Mutating a nanobody against a NifU-like protein

Our target is the NifU-like protein of Rhodoblastus acidophilus: MSDDEMLSVIAQCIDEARPGIQADGGDIALLGVKGQRIEVKLTGKCLTCALAGQTLGALRKKIMQRIDRPLMVVPVMA

Our starting nanobody, numbered sequentially along its chain, is: QVQLVESGGGLVQAGDSLRLSCAASGRTPRFFMQGWFRQALGKEREFVAVINTVLDRTYYTDSVKGRFTISRDNAKNTVYLQMNSLKPEDTAVYYCARSTRYYGVGGRSAGDFNYWGQGTQVTVSS

The predicted pose of the binder on its target:
Amino acid sequence: MSDDEMLSVIAQCIDEARPGIQADGGDIALLGVKGQRIEVKLTGKCLTCALAGQTLGALRKKIMQRIDRPLMVVPVMA
Amino acid sequence: QVQLVESGGGLVQAGDSLRLSCAASGRTPRFFMQGWFRQALGKEREFVAVINTVLDRTYYTDSVKGRFTISRDNAKNTVYLQMNSLKPEDTAVYYCARSTRYYGVGGRSAGDFNYWGQGTQVTVSS
Repeated sequence: MSDDEMLSVIAQCIDEARPGIQADGGDIALLGVKGQRIEVKLTGKCLTCALAGQTLGALRKKIMQRIDRPLMVVPVMA
Repeated sequence: QVQLVESGGGLVQAGDSLRLSCAASGRTPRFFMQGWFRQALGKEREFVAVINTVLDRTYYTDSVKGRFTISRDNAKNTVYLQMNSLKPEDTAVYYCARSTRYYGVGGRSAGDFNYWGQGTQVTVSS
């Protein structure tokens, strides 16, 4: 899988997850992929530690169903 | 360090065509969204067109569909807006905008874009 194909799959997973995140009063944006780290920005009510962890864990699980690589979803403060 | 520079604006007659260009210079990051907004006198800035570079999709506001075409030339790091069948209501300052953030399908809010050009005036007389 090329880097562009991988990025497209990640973007699709974010698009699928985004409505649920928005319903909880938050939002998410993809910032990029560095090595095995998928960098995202979380905003809104989903900034609390417990809720953010559940959100990012669910997103990672969705991505790992489609991409056969060890990837992590990591929130970045920028 | 990134500069977006619009060109190609001007004064034209209704029915004419113009092509706007937006060249990026300097050390450029990866842009996930590349697009155009416009602001008519006394109005809020509005979305015109965008390229989602991750999914290779384009989106247009309804009033320009079929008349305007957004495209890009990656070798020149340039985004274009081909504007055909121009109308007086297209008169506005046109801003190119790009984003290093992917906000999903469409990316149509000005707040989704973190890089902006200075703007180029397009005036369409009847």

Every structure and change in binding we discuss is computed, not measured.

1. We begin with L55→T + Y102→R. In CDR2, L55 rests against target S8. In CDR3, Y102 touches target A11, D15 and L30, hydrogen-bonds to D15, and pairs its backbone with that of L30. The variant ranks far lower than its parent, the starting design. No reliable complex emerges, and we cannot separate the two mutations.

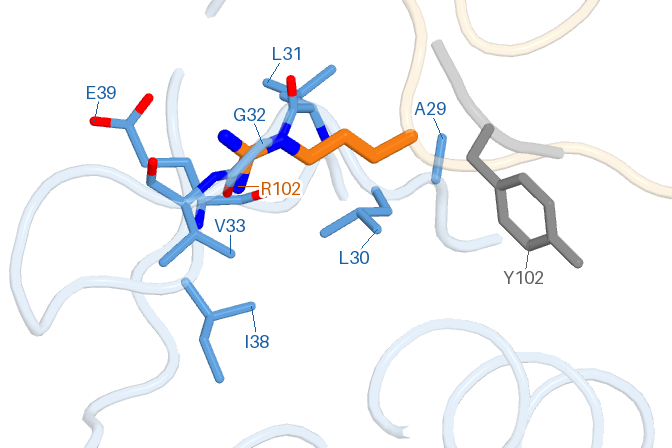
Y102→R overlaid on the parent's pose near target A29 to V33, with the old side chain gray, the new one orange and target residues blue. In every panel, a dashed line is a polar contact in that particular model; the description keeps to bonds found in a majority of the models.

2. Now take Y102→R alone, replacing the ring that lies against target A11, D15 and L30. Predicted binding is greatly reduced, again without a dependable pose. This mutation is enough to do the damage, perhaps because a flexible, charged chain cannot reproduce the ring's packing.

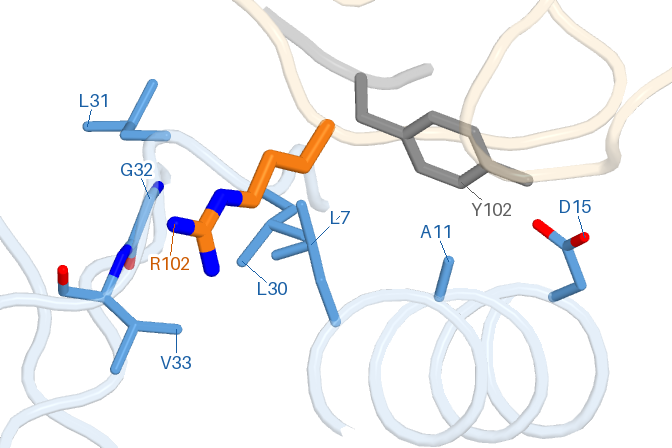
Y102→R overlaid on the parent's pose near target A11, D15 and L30.

3. Next comes N52→D + V54→I in CDR2, where N52 has no consistent partner and V54 touches L7 and A11 on a target helix. The variant ranks higher and becomes the parent. I54 keeps those contacts, and D52 makes no steady ones. Binder L55 gains target A11 and Q12, while binder Y102 lets go of target D15. The larger isoleucine may fit the helix more snugly, but either mutation could be responsible.

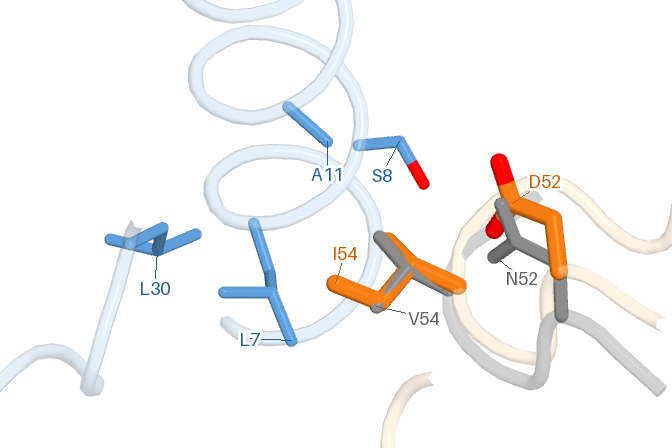
N52→D + V54→I, with target L7, S8 and A11.

4. With L55→T we change a leucine that now spans target S8, A11 and Q12. The calculation strongly disfavors it and finds no convincing docked arrangement. Threonine is probably too short and polar to cover this stretch of helix.

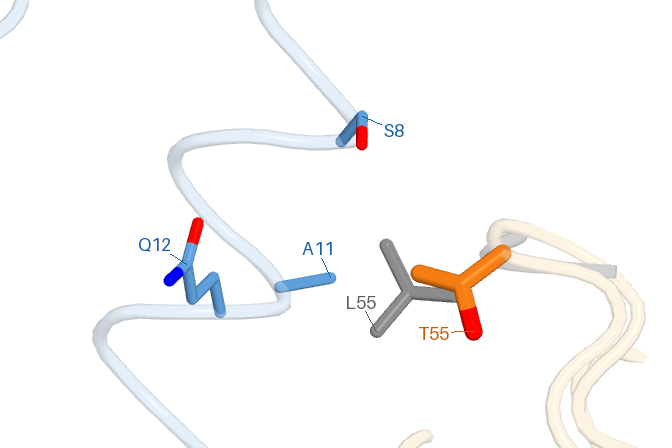
L55→T beside target S8, A11 and Q12.

5. Consider T28→S + V105→P. T28, in CDR1, has no lasting contact; V105, in CDR3, touches target D15 and hydrogen-bonds to it through the backbone. Predicted binding is improved, and we keep both mutations. Proline, lacking an amide hydrogen, loses that bond but still touches D15, which gains a salt bridge from binder R57 and regains its hydrogen bond with binder Y102. Binder F32 picks up target G32, while a salt bridge between binder D112 and target R18 disappears. Proline may steady the loop, though its effect is not isolated.

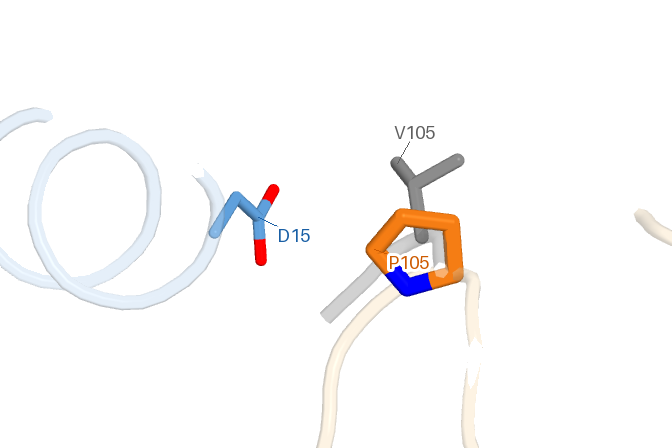
V105→P beside target D15.

6. Y102→Q + G106→F changes the tyrosine on target A11, D15 and L30, along with a CDR3 glycine that grazes target R18. This variant ranks far lower and cannot be placed with confidence. Losing one ring may cost packing, and adding another may crowd the loop.

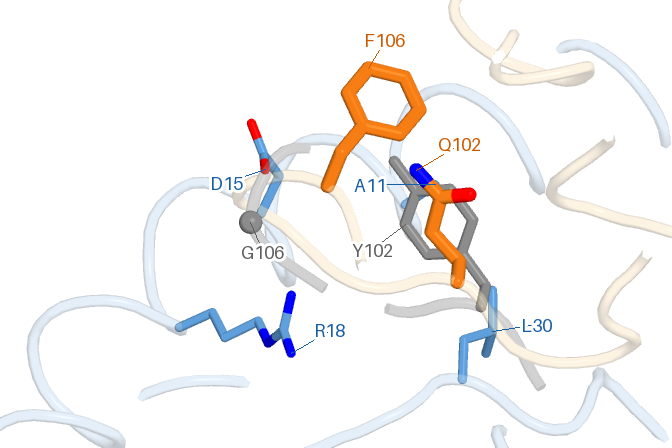
Y102→Q + G106→F, with target A11, D15, R18 and L30.

7. In R57→Y + G104→K, both old residues face target D15: R57 forms a salt bridge from CDR2, and G104 brushes it from CDR3. The pair is heavily disfavored by the calculation. With no trustworthy structure, we can only suspect the loss of the salt bridge or the bulk replacing glycine.

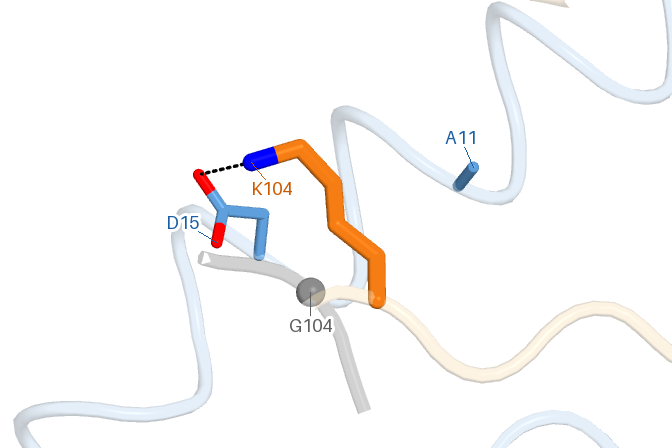
G104→K near target A11 and D15.

8. We turn to CDR1 with F32→K, where the phenylalanine lies against L31 and G32 on a target strand. Predicted binding is sharply reduced, and the pose is uncertain. A charged side chain is plausibly a poor match for this nonpolar patch.

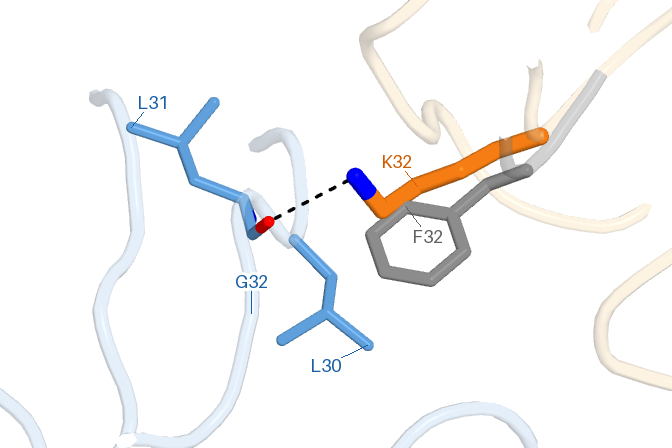
F32→K beside target L30, L31 and G32.

9. Y102→H + G104→Q puts a smaller ring where tyrosine meets target A11, D15 and L30, and a side chain where glycine skims D15. The variant ranks far below the parent, with no settled binding mode. Histidine may lack tyrosine's reach, or glutamine may not fit.

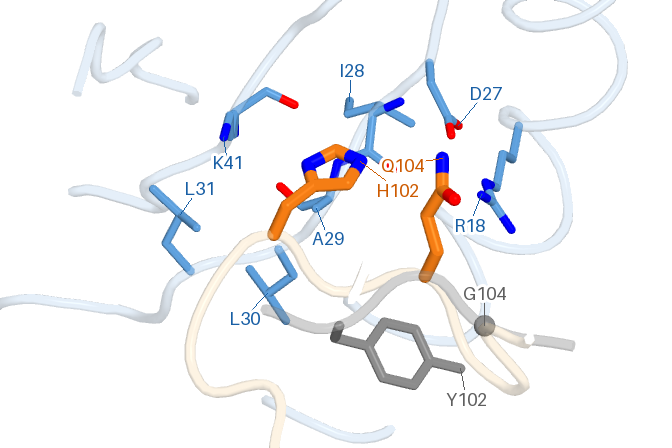
Y102→H + G104→Q overlaid on the parent's pose near target R18 and D27 to L31.

10. What about Y102→I, a purely hydrophobic replacement for the residue hydrogen-bonded to target D15? The calculation strongly disfavors it and yields no reliable complex. Hydrophobicity alone seems insufficient; the flat ring, the hydroxyl or both probably matter.

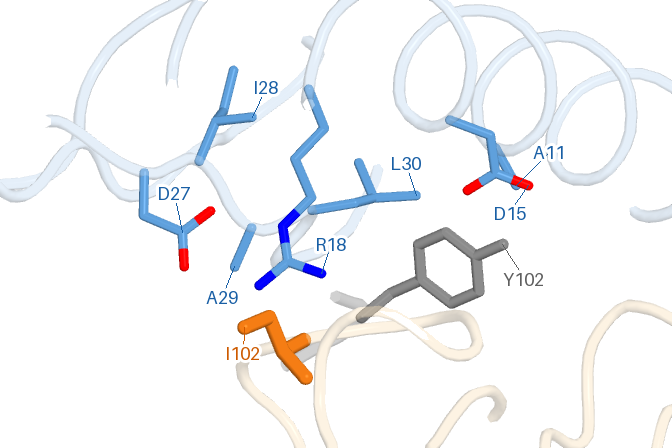
Y102→I overlaid on the parent's pose near target A11, D15 and L30.

11. F32→Y adds a hydroxyl to the ring that contacts target L31 and G32. Predicted binding is greatly reduced. The nanobody shifts, bringing Y32 against target L7. Binder Y103 and P105 gain target L31 and A11 respectively, but binder I54 loses target A11, and binder L55 loses target S8 and Q12. As with lysine, the strand patch seems to resist a polar group.

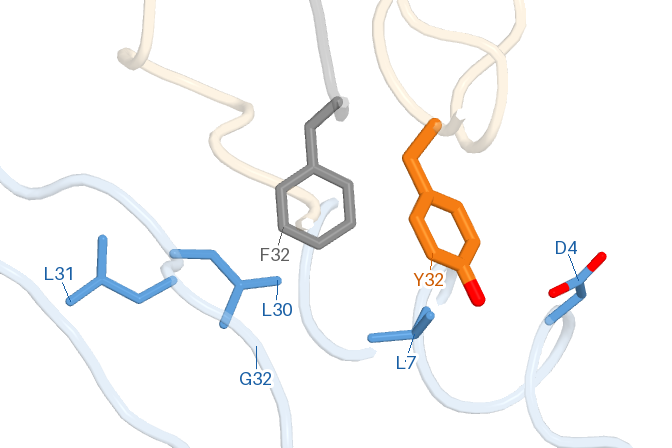
F32→Y, with target L7, L31 and G32.

12. R101→T replaces a CDR3 arginine that touches target L31 and sits near the positive charge of target K41. The calculation favors this variant, so it is our new parent. Threonine keeps the L31 contact, although binder F32 loses its own, and binder Y103 loses packing against target R18 and D27. Relief of charge repulsion is the likely gain.

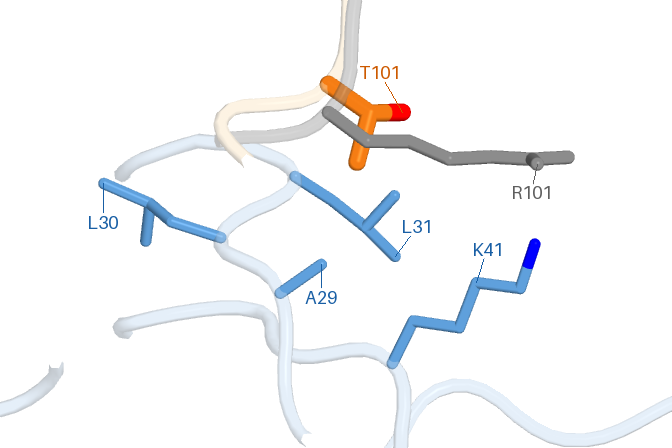
R101→T beside target L31 and K41.

13. Now we try Y103→N + G104→H in CDR3. Y103 lies on target A29 and makes a backbone hydrogen bond to target R18; G104 only brushes target D15 and R18. The variant ranks far lower. N103 loses the bond and scarcely reaches A29, while H104 finds no steady partner. Lost ring packing or a distorted loop could explain it.

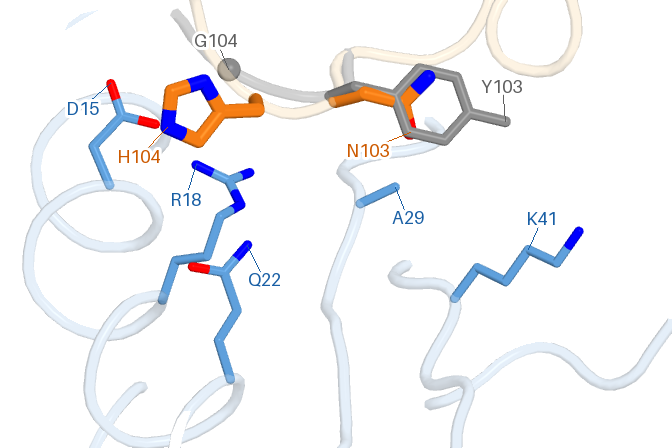
Y103→N + G104→H, with target D15, R18 and A29.

14. I54→V + T101→R restores two starting residues, where I54 covers target L7, S8 and A11 and T101 touches target L31. Predicted binding is much reduced, with no credible pose. Presumably helix packing shrinks and repulsion from target K41 returns, though we cannot apportion the loss.

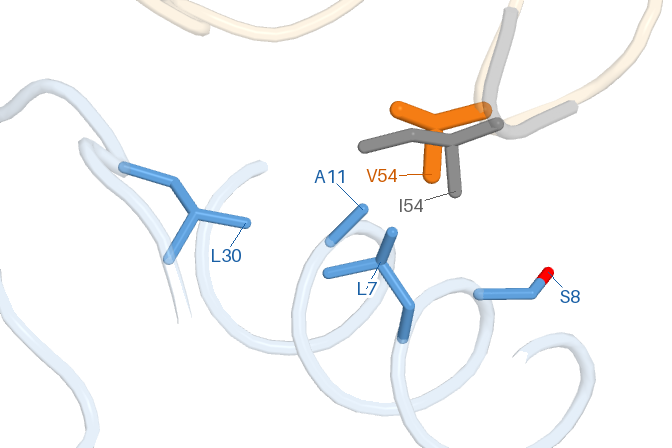
I54→V beside target L7, S8 and A11.

15. I54→M + Y103→F alters the isoleucine on target L7, S8 and A11 and the tyrosine at target R18 and A29. It is strongly disfavored by the calculation. Yet M54 still touches L7 and A11, with a backbone hydrogen bond to S8, and F103 keeps the tyrosine's contacts. Binder D52 now approaches target D15, a possible repulsion, but the contacts hardly explain so large a drop.

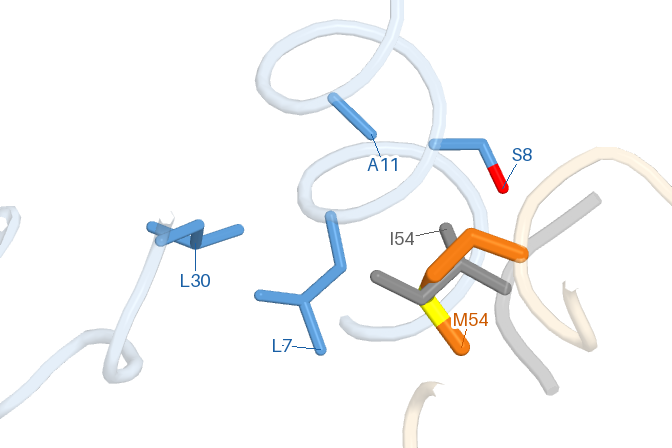
I54→M beside target L7, S8 and A11.

16. T101→I + Y102→L places aliphatic side chains where threonine touches target L31 and tyrosine meets target A11, D15 and L30. The result ranks far lower. I101 holds L31 and L102 keeps the backbone pairing with L30, but the leucine trades A11 and D15 for target L7, L31 and G32. The pose moves, bringing binder R30 and F31 onto target D4 while binder F32, I54 and L55 lose contacts. This suggests that tyrosine helps set the orientation.

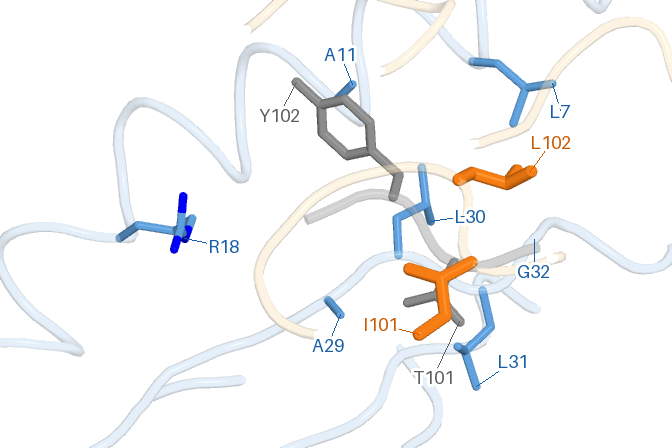
T101→I + Y102→L, with target L7, A11, L30 and L31.

17. G104→D puts an acid in place of the glycine lightly touching target D15 and R18. Predicted binding is sharply reduced, and no dependable pose appears. D15 may repel it, but since variants carrying lysine, glutamine or histidine here also fall, a need for glycine's small size or flexibility is the broader guess.

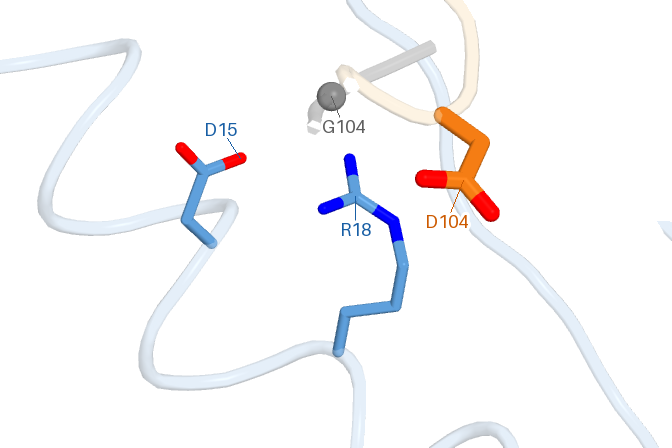
G104→D overlaid on the parent's pose near target D15 and R18.

Our best design is variant 12, which carries T28→S + N52→D + V54→I + R101→T + V105→P. It ranks far higher than the start and has a confidently predicted interface.

Its sequence is: QVQLVESGGGLVQAGDSLRLSCAASGRSPRFFMQGWFRQALGKEREFVAVIDTILDRTYYTDSVKGRFTISRDNAKNTVYLQMNSLKPEDTAVYYCARSTTYYGPGGRSAGDFNYWGQGTQVTVSS

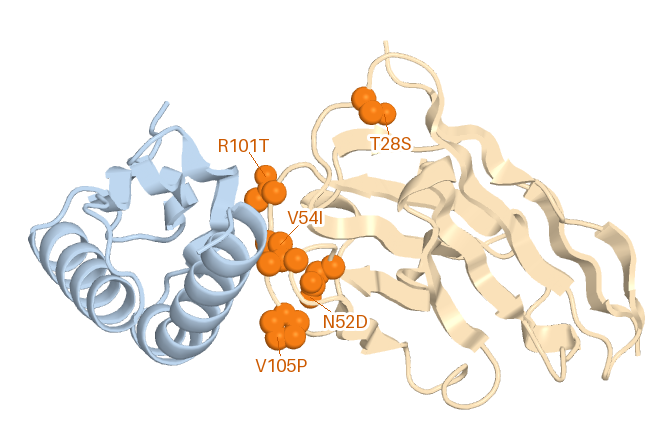
The whole final complex, with the target pale blue, the binder pale orange and side chains that differ from the start as orange spheres.

So what does this target want? The predictions favor tyrosine at binder position 102, bridging the target's helix at A11 and D15 and its strand at L30. Along the helix they favor sizeable aliphatic side chains, binder I54 and L55, and against the strand a nonpolar ring, binder F32. At binder position 101, near target K41, neutral threonine is preferred to arginine. With less certainty, since they change only in pairs, the predictions support binder R57 and P105 beside target D15, and binder Y103 at target R18 and A29.

They argue against replacing binder Y102, putting polar groups at binder positions 32 or 55, and giving binder G104 a side chain. Even one added hydroxyl can shift the modelled complex and greatly reduce predicted binding.